Biochemist: A tyrosine on a helix of the cell division protein BolA, from a Gammaproteobacteria bacterium, sits amid the site this nanobody covers.

The target sequence is MEAEALKARLKSDLSAESVDVSLDGDRAAINVVAAVFEGLSRVKRQQMVYRYLNNEITSGAIHAVTISAKAPSER

The starting nanobody is QVQLQESGGGLVQAGGSLRLSCAASGSTSDIYNMGWYRQAPGKEREFVATIVLYDFPFYADSVKGRFTISRDNAKNTVYLQMNSLKPEDTAVYYCAVGQGDVLSIRPEDLYWGQGTQVTVSS

In silico complex, binder last:
């Protein structure tokens, strides 16, 4: 998986204002700012992002993931 | 510190089923993911499945479709339903938990149970 491909999918599918994807070995850090997160719990926001990493986690390409998912009002 | 207690292992014939349980106690307030690993004789410990938060599971390809992981957060307990068992599934199965707000399946980031033996006879 490439960081730019994941960034593009998240930005498009979530209509995100910003997406930052950092892949460092087997660790991924994902920061997303999107209006769709407004009013959603941390759990729901993280679930919306984890679905895009399913194959990478199950294949063993990624062993650790940090997610920051914020609404624009929370910047 | 978190303590983990596995149960449910045993001897079963190929094609059979087992259900493993792992109850967490002690410092459980920030458990993030709970999961299972296995180690067959002479092999490295390998990832089997983990479940994040309430209901977002990840499975190794070798068990996908046959194993189901689930979690009861009120009891801080994770379960592994193992169906269609094969002799290749024979291993010591370890419960493992990650704490904080980072999903990790790296062994060095996890707290480990003592393990439970699963033996699948042909």

What surrounds that tyrosine?

Structural biologist: Numbering each chain sequentially, without an antibody scheme, it is the target's Tyr50, approached by all three CDR loops. CDR2 lies along its helix, while CDR3 reaches a neighboring strand and loops. Every structure and outcome here is a computer prediction of binding, not a measurement.

Biochemist: Take leucine 53 to isoleucine, in the binder's CDR2.

Structural biologist: That is computed to be neutral, so the starting design remains the parent sequence. Either side chain rests on the target's Val43, a hydrophobic contact that seems indifferent to where the chain branches.

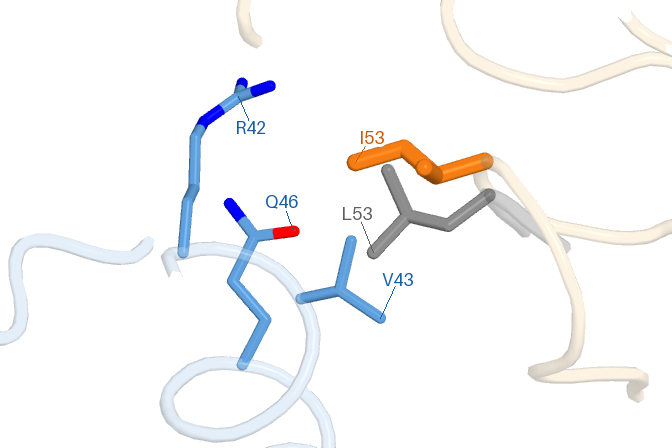
Leucine 53 to isoleucine near the target's Arg42, Val43 and Gln46, with the old side chain gray, the new one orange and target residues blue. These views use one predicted model apiece and draw its polar contacts as dashes; a bond that most other predictions lack is treated as absent in the text.

Biochemist: What about leucine 53 to arginine, with isoleucine 105 to valine in CDR3?

Structural biologist: The computed effect is negligible, and neither is kept. Arg53 finds no stable partner, but the binder's Tyr54 picks up the target's Arg42, Gln46 and Gln47. Val105 keeps the backbone hydrogen bond and packing with the target's His63 and also touches its Ile57. Gains and losses may cancel.

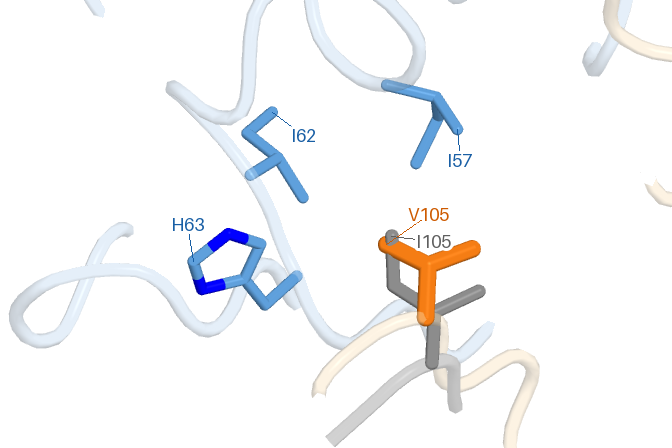
Isoleucine 105 to valine beside the target's Ile57, Ile62 and His63.

Biochemist: And tyrosine 32 to isoleucine in CDR1, with phenylalanine 56 to tyrosine in CDR2?

Structural biologist: This mutant is computed to be unfavorable and is dropped. In the parent sequence, Tyr32 hydrogen bonds to the target's Gln46 and Tyr50, which an isoleucine side chain cannot do, and Phe56 lies against its Gln47, Tyr50 and Arg51. The mutant has no reliable modelled position, and either substitution could be responsible.

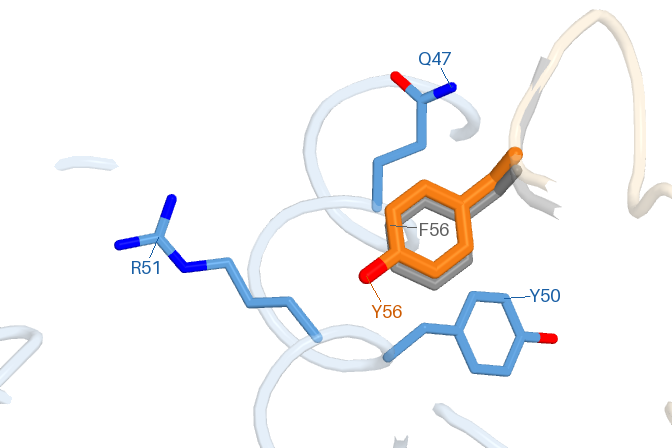
Phenylalanine 56 to tyrosine with the target's Gln47, Tyr50 and Arg51.

Biochemist: How does serine 104 to glutamine fare, in CDR3?

Structural biologist: It is computed to make little difference and is not retained. Serine only grazes the target's His63 and Ala64, and glutamine merely brushes Arg27 as well. The extra length apparently finds little to hold.

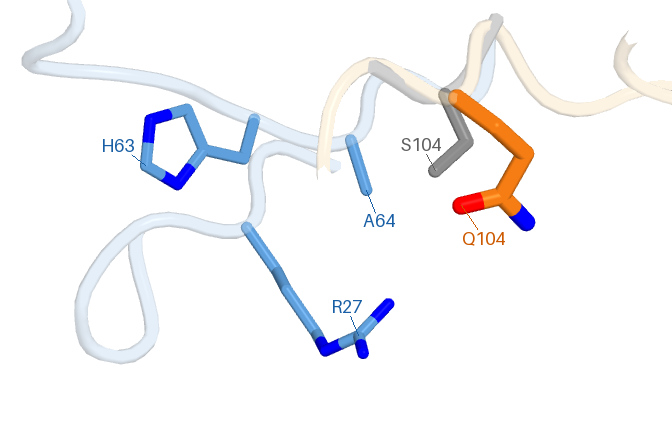
Serine 104 to glutamine near the target's Arg27, His63 and Ala64.

Biochemist: Next door, leucine 103 to arginine?

Structural biologist: It is computed to be unfavorable, so leucine stays. Leu103 nestles against the target's Tyr50 and Val65, with a main-chain hydrogen bond to Val65. The arginine mutant cannot be placed with confidence, plausibly because a charge suits that hydrophobic patch poorly.

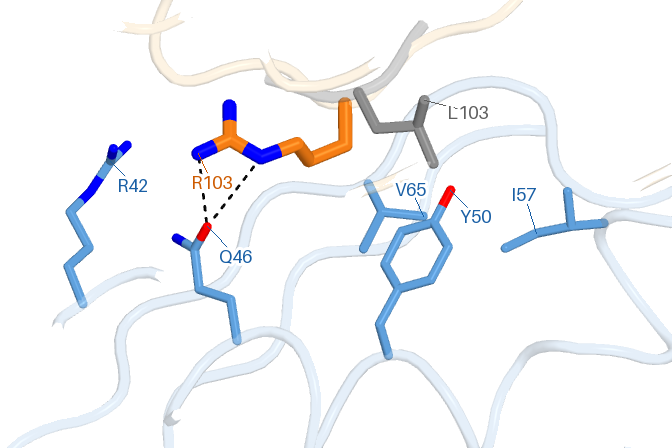
Leucine 103 to arginine among the target's Arg42, Gln46, Tyr50, Ile57 and Val65.

Biochemist: Consider phenylalanine 58 to tyrosine in CDR2, with arginine 106 to tyrosine in CDR3.

Structural biologist: The pair is computed to be strongly favorable and becomes the parent sequence. The binder's Tyr58 still covers the target's Tyr50, Ile57 and Thr58, and adds a hydrogen bond to its Asn54. Arg106 forms a salt bridge with the target's Asp26 but sits near its positive Arg27; Tyr106 hydrogen bonds to Asp26 and keeps the His63 contact without that likely repulsion. Elsewhere, the binder's Leu53 gains the target's Gln47 and Tyr50, while its Tyr32 loses its hydrogen bonds. The credit cannot be divided between the substitutions.

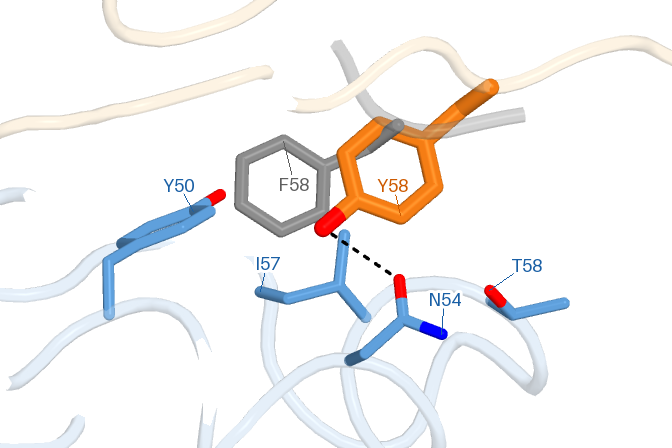
Phenylalanine 58 to tyrosine with the target's Tyr50, Asn54, Ile57 and Thr58.

Biochemist: On that background, phenylalanine 56 to threonine with isoleucine 105 to tyrosine?

Structural biologist: Together they are computed to be very unfavorable, and both are discarded. No dependable arrangement emerges. Threonine removes the ring lying on the target's helix, and tyrosine adds bulk beside its His63; either might disrupt the fit.

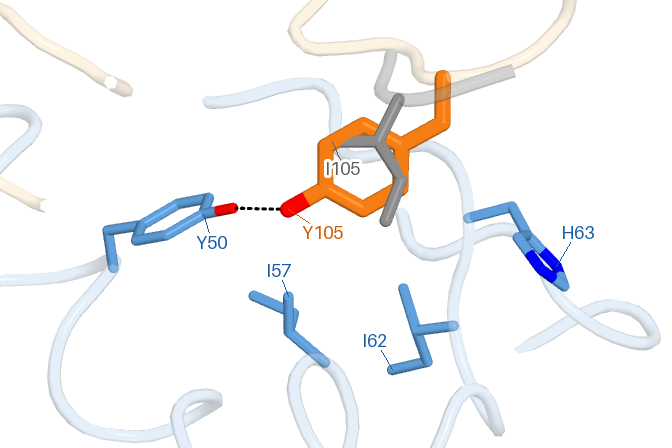
Isoleucine 105 to tyrosine near the target's Tyr50, Ile57, Ile62 and His63.

Biochemist: What does aspartate 55 to serine do, in CDR2?

Structural biologist: This substitution is computed to be favorable and joins the parent sequence. Both residues hydrogen bond to the target's Gln47, so a small neutral group seems sufficient. The binder's Tyr106 also gains contact with the target's Arg27 and Ala64, but the local contacts don't explain the improvement.

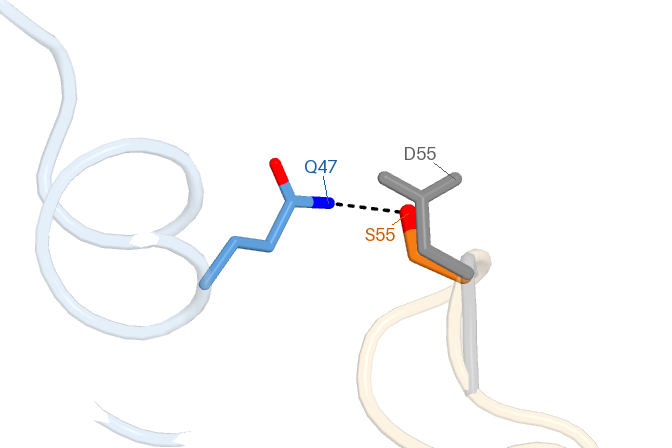
Aspartate 55 to serine beside the target's Gln47.

Biochemist: And isoleucine 105 to leucine?

Structural biologist: A large favorable change is computed, and leucine is carried forward. The backbone hydrogen bond to the target's His63 persists, though the packing on it goes. Farther off, the binder's Asp30 gains a salt bridge with the target's Arg42, while its Tyr58 and Tyr106 lose a little packing. Moving the branch point may let the nanobody settle differently, but the contacts leave the size of the gain unexplained.

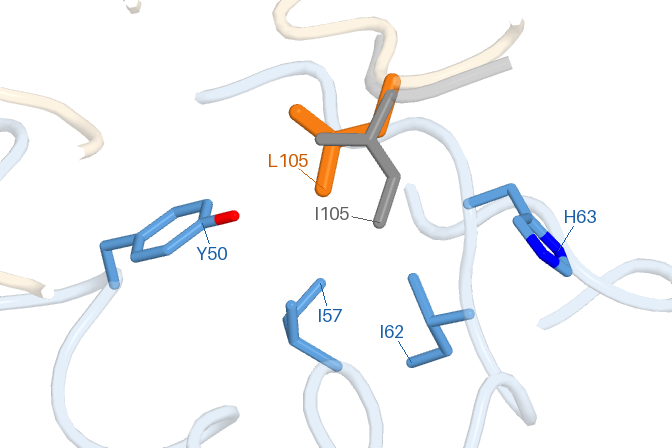
Isoleucine 105 to leucine among the target's Tyr50, Ile57, Ile62 and His63.

Biochemist: What happens with phenylalanine 56 to leucine?

Structural biologist: The mutant is computed to be highly unfavorable, so phenylalanine remains. Leucine still meets the target's Gln47 and Tyr50 but misses Arg51. The binder also loses its Asp30 salt bridge and its Tyr58 hydrogen bond. Hydrophobicity alone seems insufficient; the ring's reach and flat face probably matter.

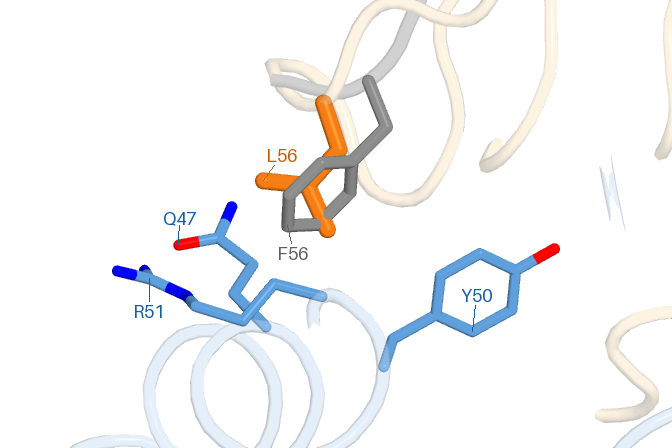
Phenylalanine 56 to leucine with the target's Gln47, Tyr50 and Arg51.

Biochemist: Aspartate 101 to glutamate, in CDR3?

Structural biologist: That one is computed to be about even, and aspartate stays. Asp101 makes a salt bridge with the target's Arg42, whereas glutamate only skims Arg42 and Val65. The bridge appears dispensable, perhaps because the negative charge remains nearby.

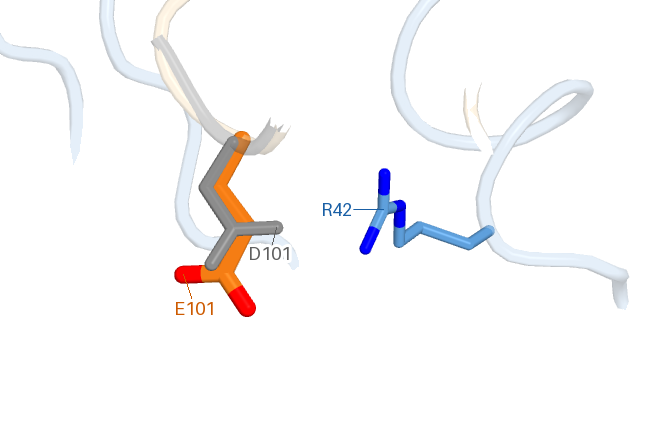
Aspartate 101 to glutamate beside the target's Arg42.

Biochemist: How about tyrosine 106 to threonine?

Structural biologist: The computed result is unfavorable, and tyrosine is retained. Tyr106 spans the target's Asp26, Arg27 and His63 and hydrogen bonds to Asp26. Threonine hardly reaches His63, so a hydroxyl on such a short side chain seems of little use.

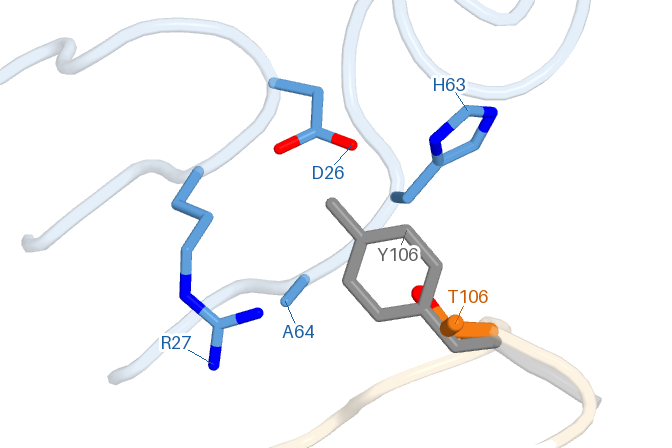
Tyrosine 106 to threonine near the target's Asp26, Arg27, His63 and Ala64.

Biochemist: Then leucine 53 to aspartate, with serine 104 to glutamate?

Structural biologist: The combination is computed to be severely unfavorable and is set aside, with no trustworthy complex to inspect. In this parent sequence Leu53 lies against the target's Gln46, Gln47 and Tyr50, where burying a carboxylate could be costly. Ser104 makes only glancing contact, but glutamate there may share the blame.

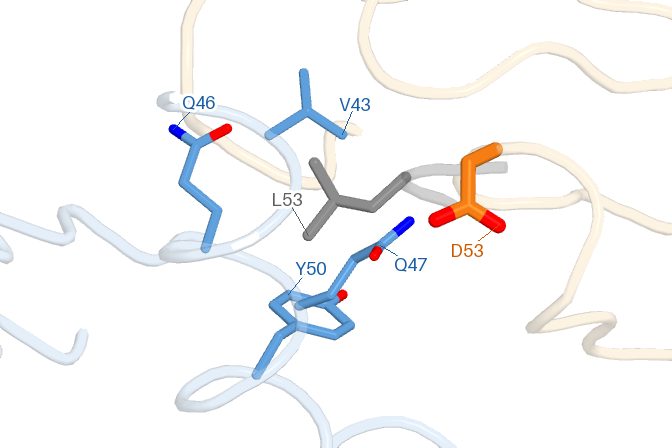
Leucine 53 to aspartate, laid onto the parent sequence's pose, near the target's Val43, Gln46, Gln47 and Tyr50.

Biochemist: What of serine 55 to arginine?

Structural biologist: It is computed to be sharply unfavorable, so serine stays. Arginine leans on the target's Gln47 without the hydrogen bond that serine and aspartate make, and brings positive charge close to the target's Lys44. The lost bond and the repulsion probably both contribute.

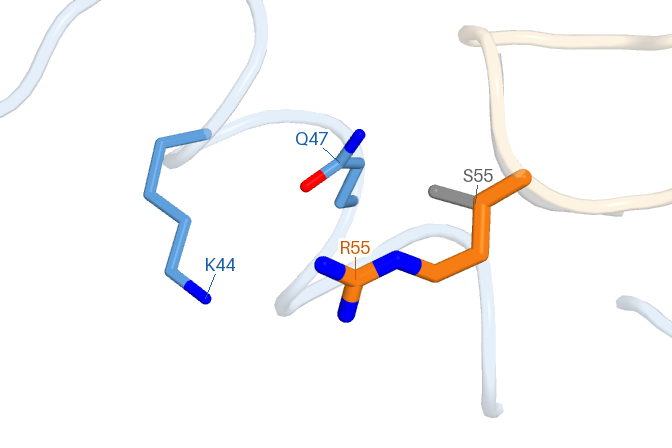
Serine 55 to arginine with the target's Lys44 and Gln47.

Biochemist: And the binder's tyrosine 58 to alanine?

Structural biologist: Here the computed change is heavily unfavorable, and the parent sequence stands. Alanine scarcely contacts the target's Thr58 and gives up its Tyr50, Ile57 and the hydrogen bond to Asn54. A methyl group presumably leaves this stretch of helix uncovered.

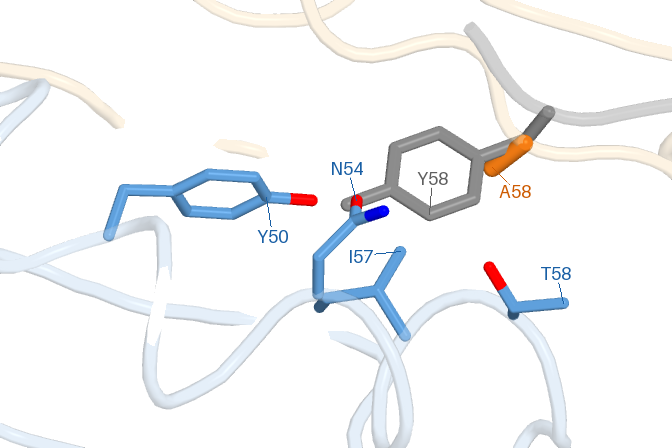
Tyrosine 58 to alanine near the target's Tyr50, Asn54, Ile57 and Thr58.

Biochemist: Take phenylalanine 56 to valine with tyrosine 106 to arginine.

Structural biologist: This mutant is computed to be markedly unfavorable and is not adopted. Val56 holds no lasting contact with the target. Arg106 restores the salt bridge to the target's Asp26, along with the like charge near its Arg27. Either could hurt, though valine's lost packing echoes the leucine mutant at that position.

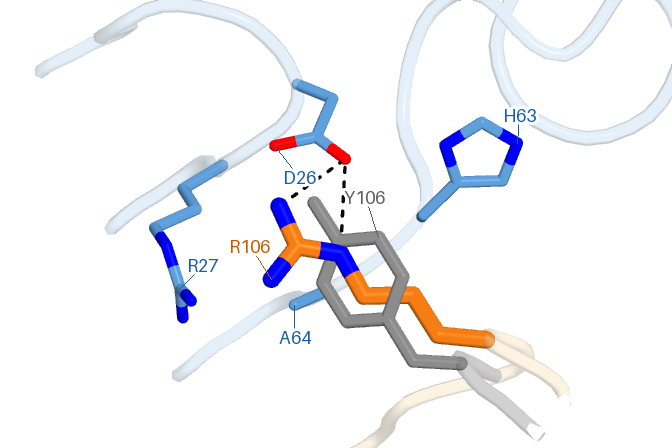
Tyrosine 106 to arginine with the target's Asp26, Arg27, His63 and Ala64.

Biochemist: What about leucine 53 to phenylalanine with phenylalanine 56 to tryptophan?

Structural biologist: Those are computed to be deeply unfavorable together, so neither is kept. Phe53 extends to the target's Val43 and Trp56 to its Asn54, but the backbone hydrogen bond from position 53 to the target's Gln47 disappears, as does the binder's Tyr54 contact with Val43. The larger rings touch more yet may fit less well; the contacts don't settle why.

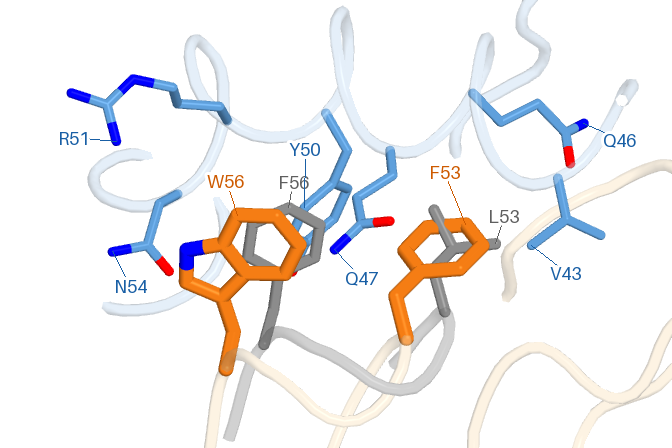
Leucine 53 to phenylalanine and phenylalanine 56 to tryptophan along the target's Val43, Gln46, Gln47, Tyr50, Arg51 and Asn54.

Biochemist: Which design is best overall?

Structural biologist: The one carrying aspartate 55 to serine, phenylalanine 58 to tyrosine, isoleucine 105 to leucine and arginine 106 to tyrosine. It is computed to be far more favorable than the start, with a confidently modelled interface.

Its sequence is QVQLQESGGGLVQAGGSLRLSCAASGSTSDIYNMGWYRQAPGKEREFVATIVLYSFPYYADSVKGRFTISRDNAKNTVYLQMNSLKPEDTAVYYCAVGQGDVLSLYPEDLYWGQGTQVTVSS

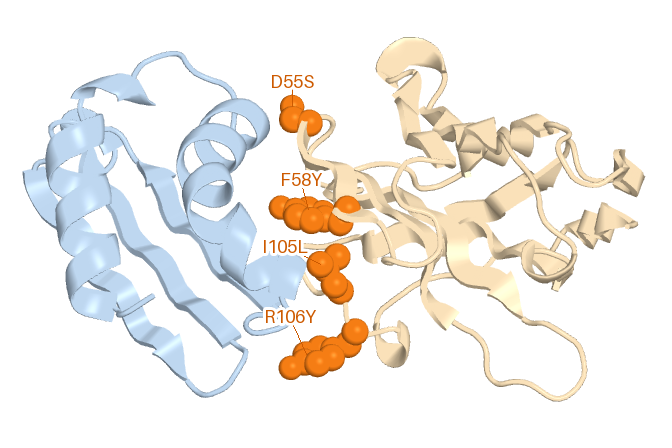
The final complex, with the target pale blue, the binder pale orange and side chains that differ from the start as orange spheres.

Biochemist: So what does this target want from a binder?

Structural biologist: The predictions favor surrounding the target's Tyr50 with the binder's Val52, Leu53, Phe56, Tyr58 and Leu103. Position 56 does best with phenylalanine, which reaches the target's Arg51, and position 58 with a ring that can also hydrogen bond to its Asn54. Position 55 suits a small neutral partner for the target's Gln47.

In CDR3, they favor leucines at 103 and 105, bonded through the backbone to the target's Val65 and His63, and tyrosine at 106 across its Asp26 and Arg27. The binder's Asp30 and Asp101 pair with the target's Arg42, although the bridge from 101 seems optional. They argue against shrinking the aromatics at 56, 58 or 106, enlarging 53 and 56 together, and placing arginine at 55 or 103.